# Side-chain changes in a minibinder against a bacterial LysR-type protein

The target, from a bacterial HTH lysR-type domain-containing protein, has the sequence: MHIESLKYFYEVVKIKSISKAASNAHISQSALSQQIQKLEDSMGHKLLERSNKGVELTPMGKIVLKYAENIFRTYEKMQDEMKNAEKSDQEIRIEACWSISDYALPCALYVIKKQFPYHNYELV

The starting binder, a 94-residue minibinder, has the sequence: SLEREFERNLRELFRTAKAVVDAGGKPSRAQKRELVRQMWQQVDIVEEMGAERVSMRDQRAFFFLVMASVTLVKGNGEEALAAEFVRLAERLLN

Predicted structure:
Amino acid sequence: MHIESLKYFYEVVKIKSISKAASNAHISQSALSQQIQKLEDSMGHKLLERSNKGVELTPMGKIVLKYAENIFRTYEKMQDEMKNAEKSDQEIRIEACWSISDYALPCALYVIKKQFPYHNYELV
Amino acid sequence: SLEREFERNLRELFRTAKAVVDAGGKPSRAQKRELVRQMWQQVDIVEEMGAERVSMRDQRAFFFLVMASVTLVKGNGEEALAAEFVRLAERLLN
């Protein structure tokens, strides 16, 4: 599974603009479109279509969006709970991390790509 | 096989993260690079072989090791949290 393509799909749908999502991700529109195409190819279905109103979801796209929302929103919720917890409250932080155990691998991949977007790690 | 390689590299990531935690949770620049390299190595393997071939136990251990490693690399005074993530991964891998 190519989690980065799923993330780009999720962001495009959330923002409702390929150009704005590409700008936010600091990549070209063509690169972002290629990521969406990669996801569509791997699933064997179109997920997005252009319309008079811009970008719209296909029926399969709506199904995929539900799964993307579960993964990324659950991860974001966990992060918010961890940030809001006091340092002495480690049990709450650990319990929040357990809440994503059914999505452990997708979330691990997402975290790595979000925190370290390049294999070239001269950031420290 | 890619499964064996994932499992072997998962234990390497565990050893690297545990060594940092055991030394007080403040990684050197070289240790930060190694943690990030090891995480990406696992990403590349998963993208080649497919997520369905990683056991749920190993997926969860990997997630906890990723959370520990990110915490250690960012260095925001969360060494105790990183240690707890390493401990959780250790329980899963043993």

The site is largely helical. Binder helices 2 and 3 cover a hydrophobic surface including target L105, A108, I112 and F116, while helix 4 lies against target R93, I94 and W98. All structures and outcomes here are computed, and none has been tested experimentally. Each design is compared with the parent sequence, the best so far, and its changes are kept only if it improves on that parent.

## R to P at position 37, L to E at position 81

Binder R37, in helix 2, grazes target Y121, and L81, in helix 4, packs against target R93. With both changes, the predicted association is disfavored relative to the parent. No reliable pose emerges, so neither the loss of leucine packing nor the helix-straining proline can be singled out.

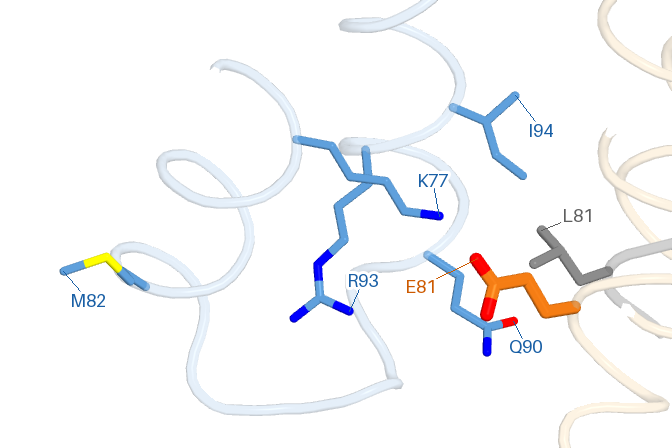
L to E at position 81 near target Q90, R93 and I94, with the old side chain gray, the new one orange and target residues blue. In every panel, a dashed line is a polar contact in that particular model; the discussion ignores those that don't recur across predictions.

## L to E at position 88

Binder L88, in helix 4, rests on target I94 and W98. With glutamate, the binder is predicted to grip the target better, and this design becomes the parent. E88 still packs against I94 and hydrogen-bonds to W98, probably because its carboxylate can reach the indole NH.

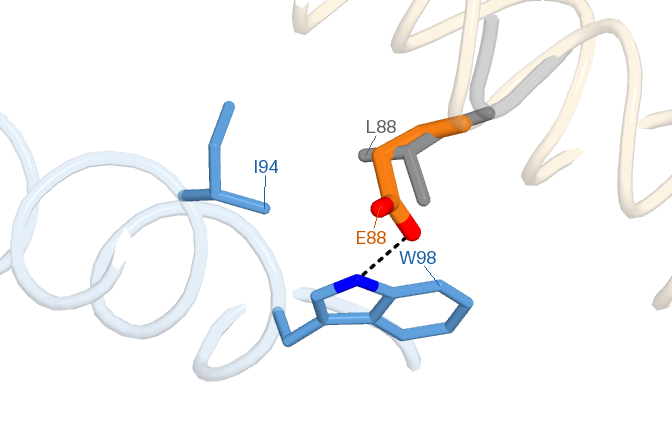
L to E at position 88, with target I94 and W98.

## E to D at position 47, R to F at position 60

Binder E47, in helix 2, hydrogen-bonds to target H2 and pairs with K113. Binder R60, in helix 3, forms a salt bridge with target D102, hydrogen-bonds to the S101 backbone and touches A104. The predicted affinity trails the parent's by far, with no dependable pose. Aspartate may fall short of its partners, and phenylalanine can make neither of the arginine's polar bonds.

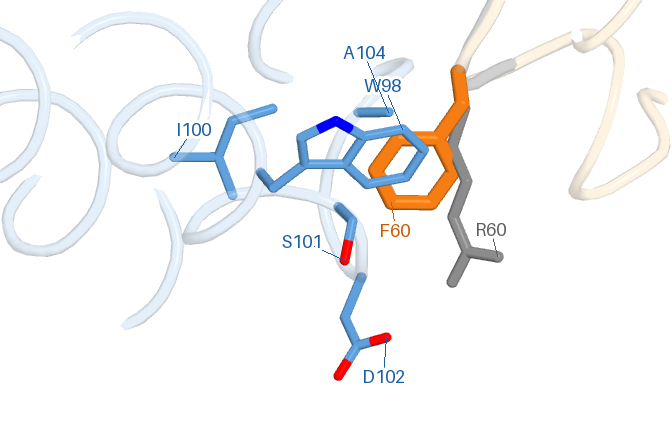
R to F at position 60, laid onto the parent's pose, with target S101, D102 and A104.

## R to Q at position 29, L to V at position 92

Binder R29, in helix 2, touches target V124, and L92, in helix 4, touches target W98. In the model, this design appears to match the parent, which is retained. Q29 has no steady contact, while V92 still reaches W98, suggesting that the V124 contact is dispensable.

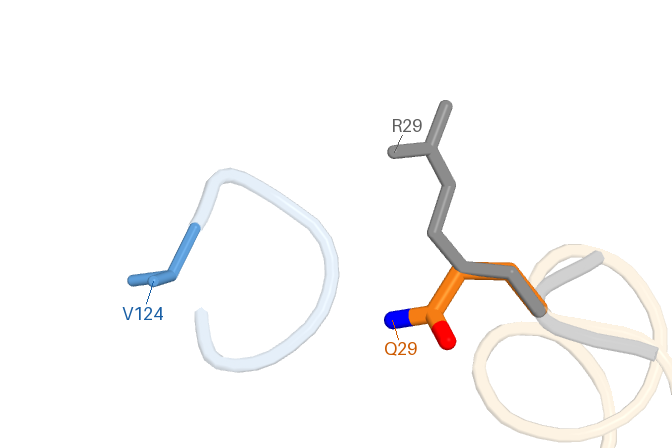
R to Q at position 29, with target V124.

## W to Y at position 40, A to Y at position 51

Binder W40, in helix 2, lies against target I112, K113, Y118, H119 and Y121 and hydrogen-bonds to the F116 backbone. The binder's loop residue A51 only brushes target L105. Following these changes, predicted binding is enhanced, and both are carried forward. Y40 keeps the hydrogen bond and packs on F116, though it leaves H119 and Y121. Y51 spreads over target M1, L105, P106 and L109, a plausible but not isolated source of the gain.

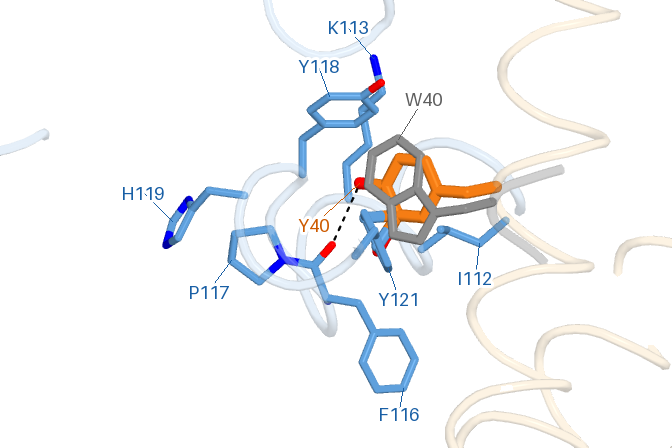
W to Y at position 40, with target I112, K113, F116 and Y118.

## E to Q at position 78, E to Q at position 84

The binder's loop residue E78 forms salt bridges with target K87 and R93, and E84, in helix 4, touches target I94. Per the model, binding moves sharply downward. Q78 hydrogen-bonds to target E86, Q84 shifts to target E91 and I92, and binder L81 leaves R93. Removing both charges seems to change how this region seats.

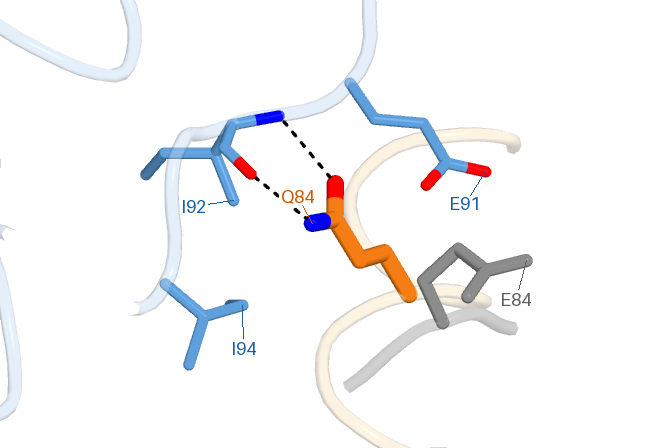
E to Q at position 84, with target E91, I92 and I94.

## R to P at position 37, A to E at position 80

In the current parent, binder R37 has no steady contact, and A80, in helix 4, grazes target Q90. The computed association is favored over the parent's, and both changes are kept. P37 makes no lasting contact and E80 barely reaches Q90, so the contacts do not explain the gain. Proline is evidently tolerated in this background.

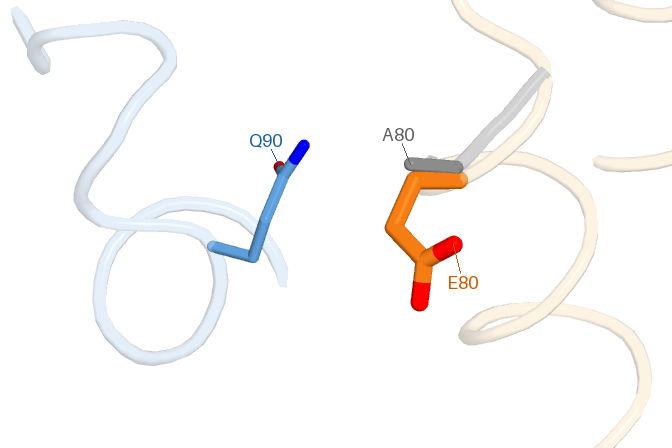
A to E at position 80, with target Q90.

## E to Q at position 78, L to E at position 81

Binder E78 pairs with target K87 and R93, while L81 packs against Q90 and R93. This binder is predicted to grip the target far worse, and its pose is uncertain. Both changes have appeared in weaker designs, and either could be responsible.

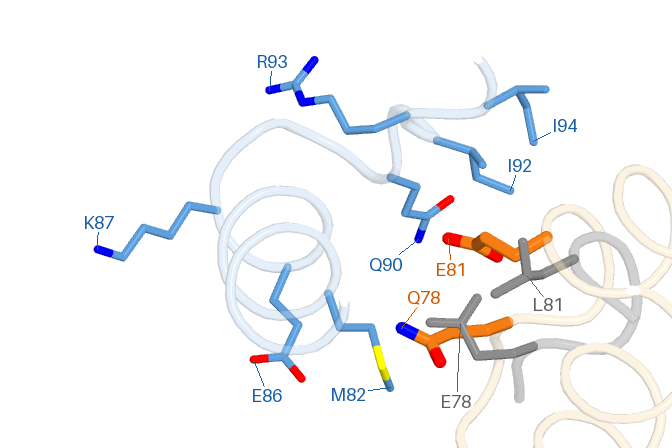
E to Q at position 78 and L to E at position 81, with target K87, Q90 and R93.

## R to T at position 60, M to V at position 67

In helix 3, binder R60 bonds to target S101 and D102, and M67 packs against target M82 and V111. The modelled affinity falls far below the parent's, without a trustworthy pose. Both replacements are shorter and β-branched, so they may miss their partners and also weaken the helix.

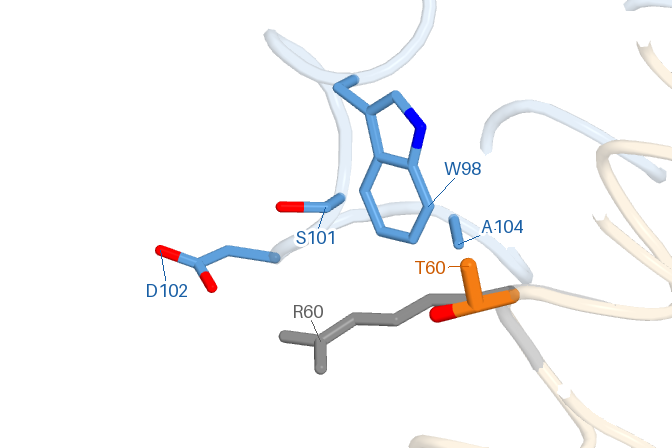
R to T at position 60, laid onto the parent's pose, with target S101, D102 and A104.

## Q to V at position 59, R to H at position 60

Binder Q59 lies against target L105, next to R60 and its salt bridge to target D102. This design is predicted to underperform the parent severely, and no clear pose is found. Histidine is shorter than arginine and mostly neutral. The repeated losses suggest that R60 matters, although it is never changed alone.

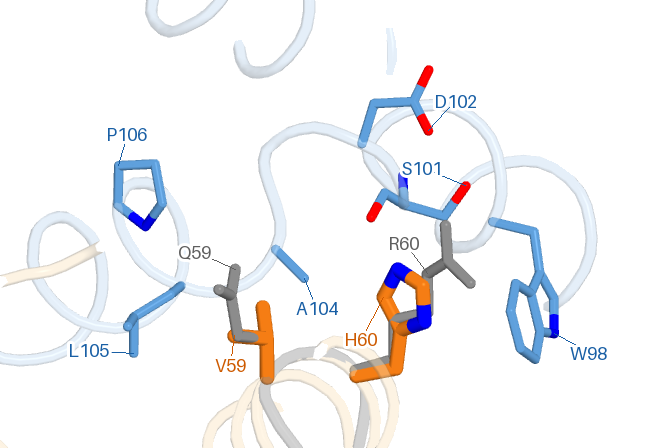
Q to V at position 59 and R to H at position 60, laid onto the parent's pose, with target S101, D102 and L105.

## Y to R at position 51, F to L at position 63

Binder Y51 covers target M1, L105, P106 and L109. Binder F63, in helix 3, sits among target M78, C97, I100, A104, C107 and A108. Computed binding is greatly reduced. R51 retains only L105, and L63 only I100, A104 and A108, so the loss likely reflects poorer filling of both hydrophobic patches.

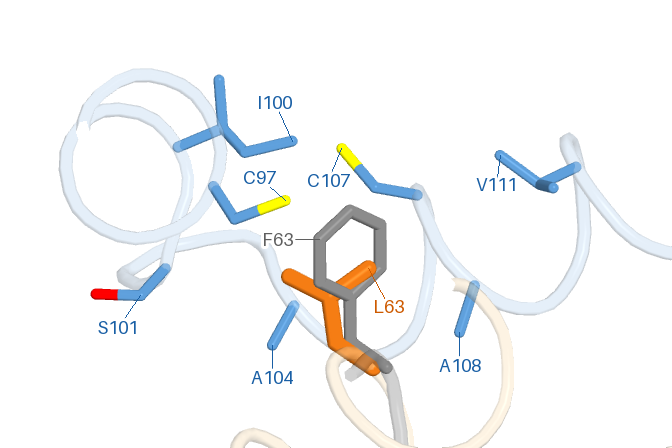
F to L at position 63, with target C97, I100, A104, C107 and A108.

## L to E at position 81

Binder L81, which packs against target Q90 and R93, is here changed alone. Per the model, binding drops steeply, and no pose is well defined. Glutamate is thus sufficient for a loss in this parent despite the nearby arginine, perhaps because its carboxylate is poorly placed to compensate for lost packing.

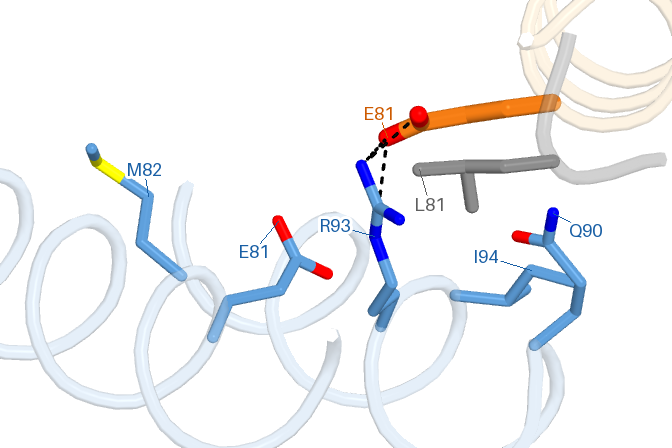
L to E at position 81, with target M82, Q90 and R93.

## Y to F at position 51, L to A at position 92

Binder Y51 covers the patch around target P106, and L92 touches target W98. The predicted association is strongly disfavored relative to the parent. F51 keeps the same partners, whereas A92 no longer reaches W98 as valine did. That lost contact may be the cause, but the missing tyrosine hydroxyl cannot be excluded.

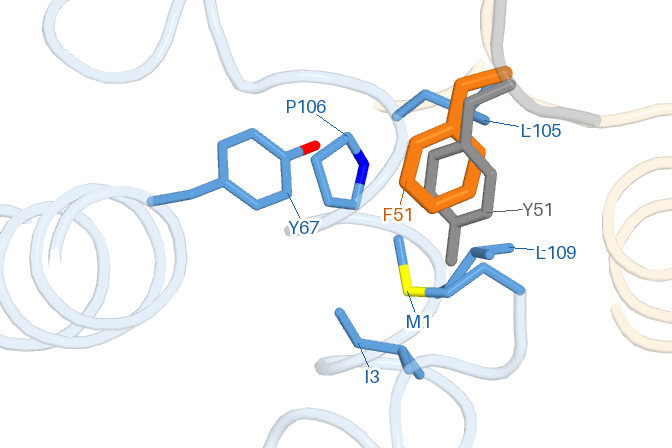
Y to F at position 51, with target M1, L105, P106 and L109.

## V to I at position 46

Binder V46, in helix 2, packs against target L105 and L109. With isoleucine, the modelled grip is far worse. I46 touches the same leucines, so the contacts offer no explanation, although the extra carbon might crowd a snug fit.

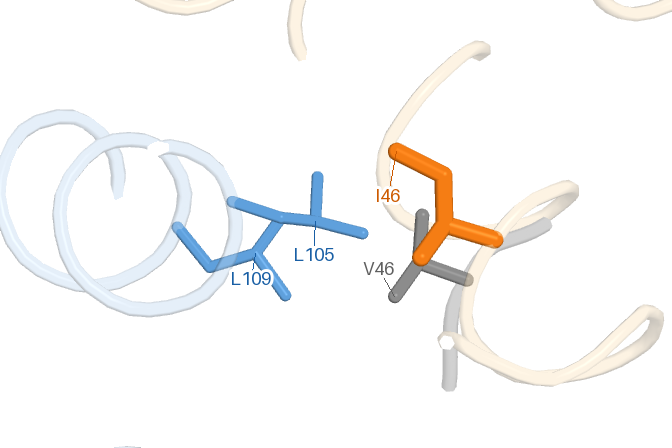
V to I at position 46, with target L105 and L109.

## M to Q at position 39, E to H at position 78

Binder M39, in helix 2, rests on target I112 and F116, and E78 pairs with target K87 and R93. The expected affinity lags far behind the parent's. Q39 keeps its partners but sets an amide against nonpolar side chains. H78 turns to target E86 and binder L81 leaves R93, echoing the earlier glutamine design and suggesting that E78 helps position this region.

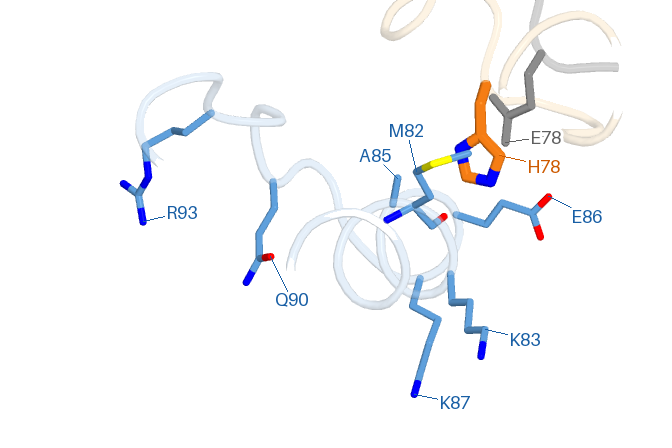
E to H at position 78, with target E86, K87 and R93.

## L to D at position 81, E to A at position 84

Binder L81 packs against target Q90 and R93, and E84 against I94. This design is predicted to outbind the parent, and both changes are kept. D81 hydrogen-bonds to Q90 and forms a salt bridge with R93, while A84 touches Q90 and I94. Binder E78 loses its salt bridges but packs against K87 and R93. Aspartate's shorter reach may fit where glutamate does not, or removing E84 may relieve repulsion within helix 4. The two effects are not separated.

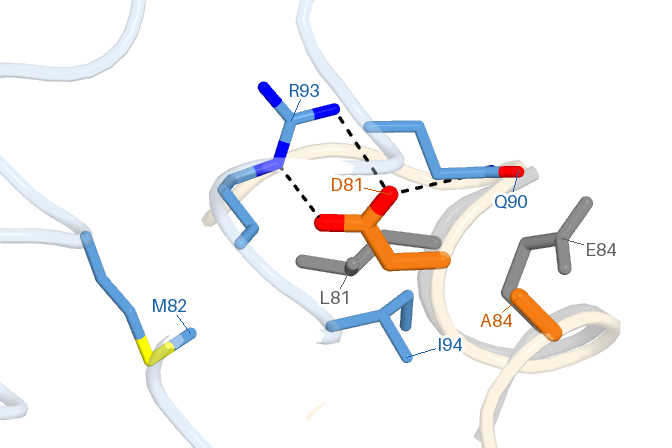
L to D at position 81 and E to A at position 84, with target Q90, R93 and I94.

## The resulting binder

This last design is the best overall, with a confidently modelled interface and far better predicted binding than the starting binder. It carries P37, Y40, Y51, E80, D81, A84 and E88.

Its sequence is: SLEREFERNLRELFRTAKAVVDAGGKPSRAQKRELVPQMYQQVDIVEEMGYERVSMRDQRAFFFLVMASVTLVKGNGEEEDAAAFVREAERLLN

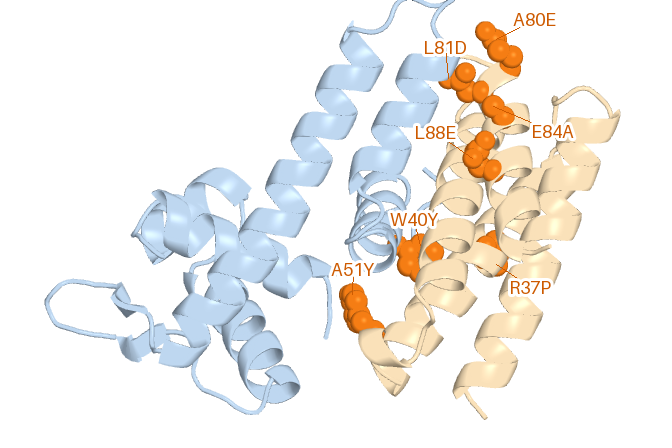
The final complex, with the target pale blue, the binder pale orange and side chains that differ from the start as orange spheres.

## What the target asks of a binder

The predictions favor a hydrophobic center from binder helices 2 and 3: aromatic F63 among target C97, I100 and A108, valine at 46 against target L105 and L109, and M39 and M67 on nonpolar surfaces. Tyrosines at binder positions 40 and 51 extend this coverage, and leucine or valine at 92 reaches target W98.

Around that center, they favor specific polar partners: binder R60 for target S101 and D102, E47 for target H2 and K113, E88 for target W98, E78 beside target K87, and D81, accompanied by A84, for target Q90 and R93.

The clearest choices to avoid, each predicted to weaken binding on its own, are isoleucine at 46 and glutamate at 81 with E84 present. Replacing R60 or E78, or shrinking F63, also appears costly, although that evidence comes only from paired changes.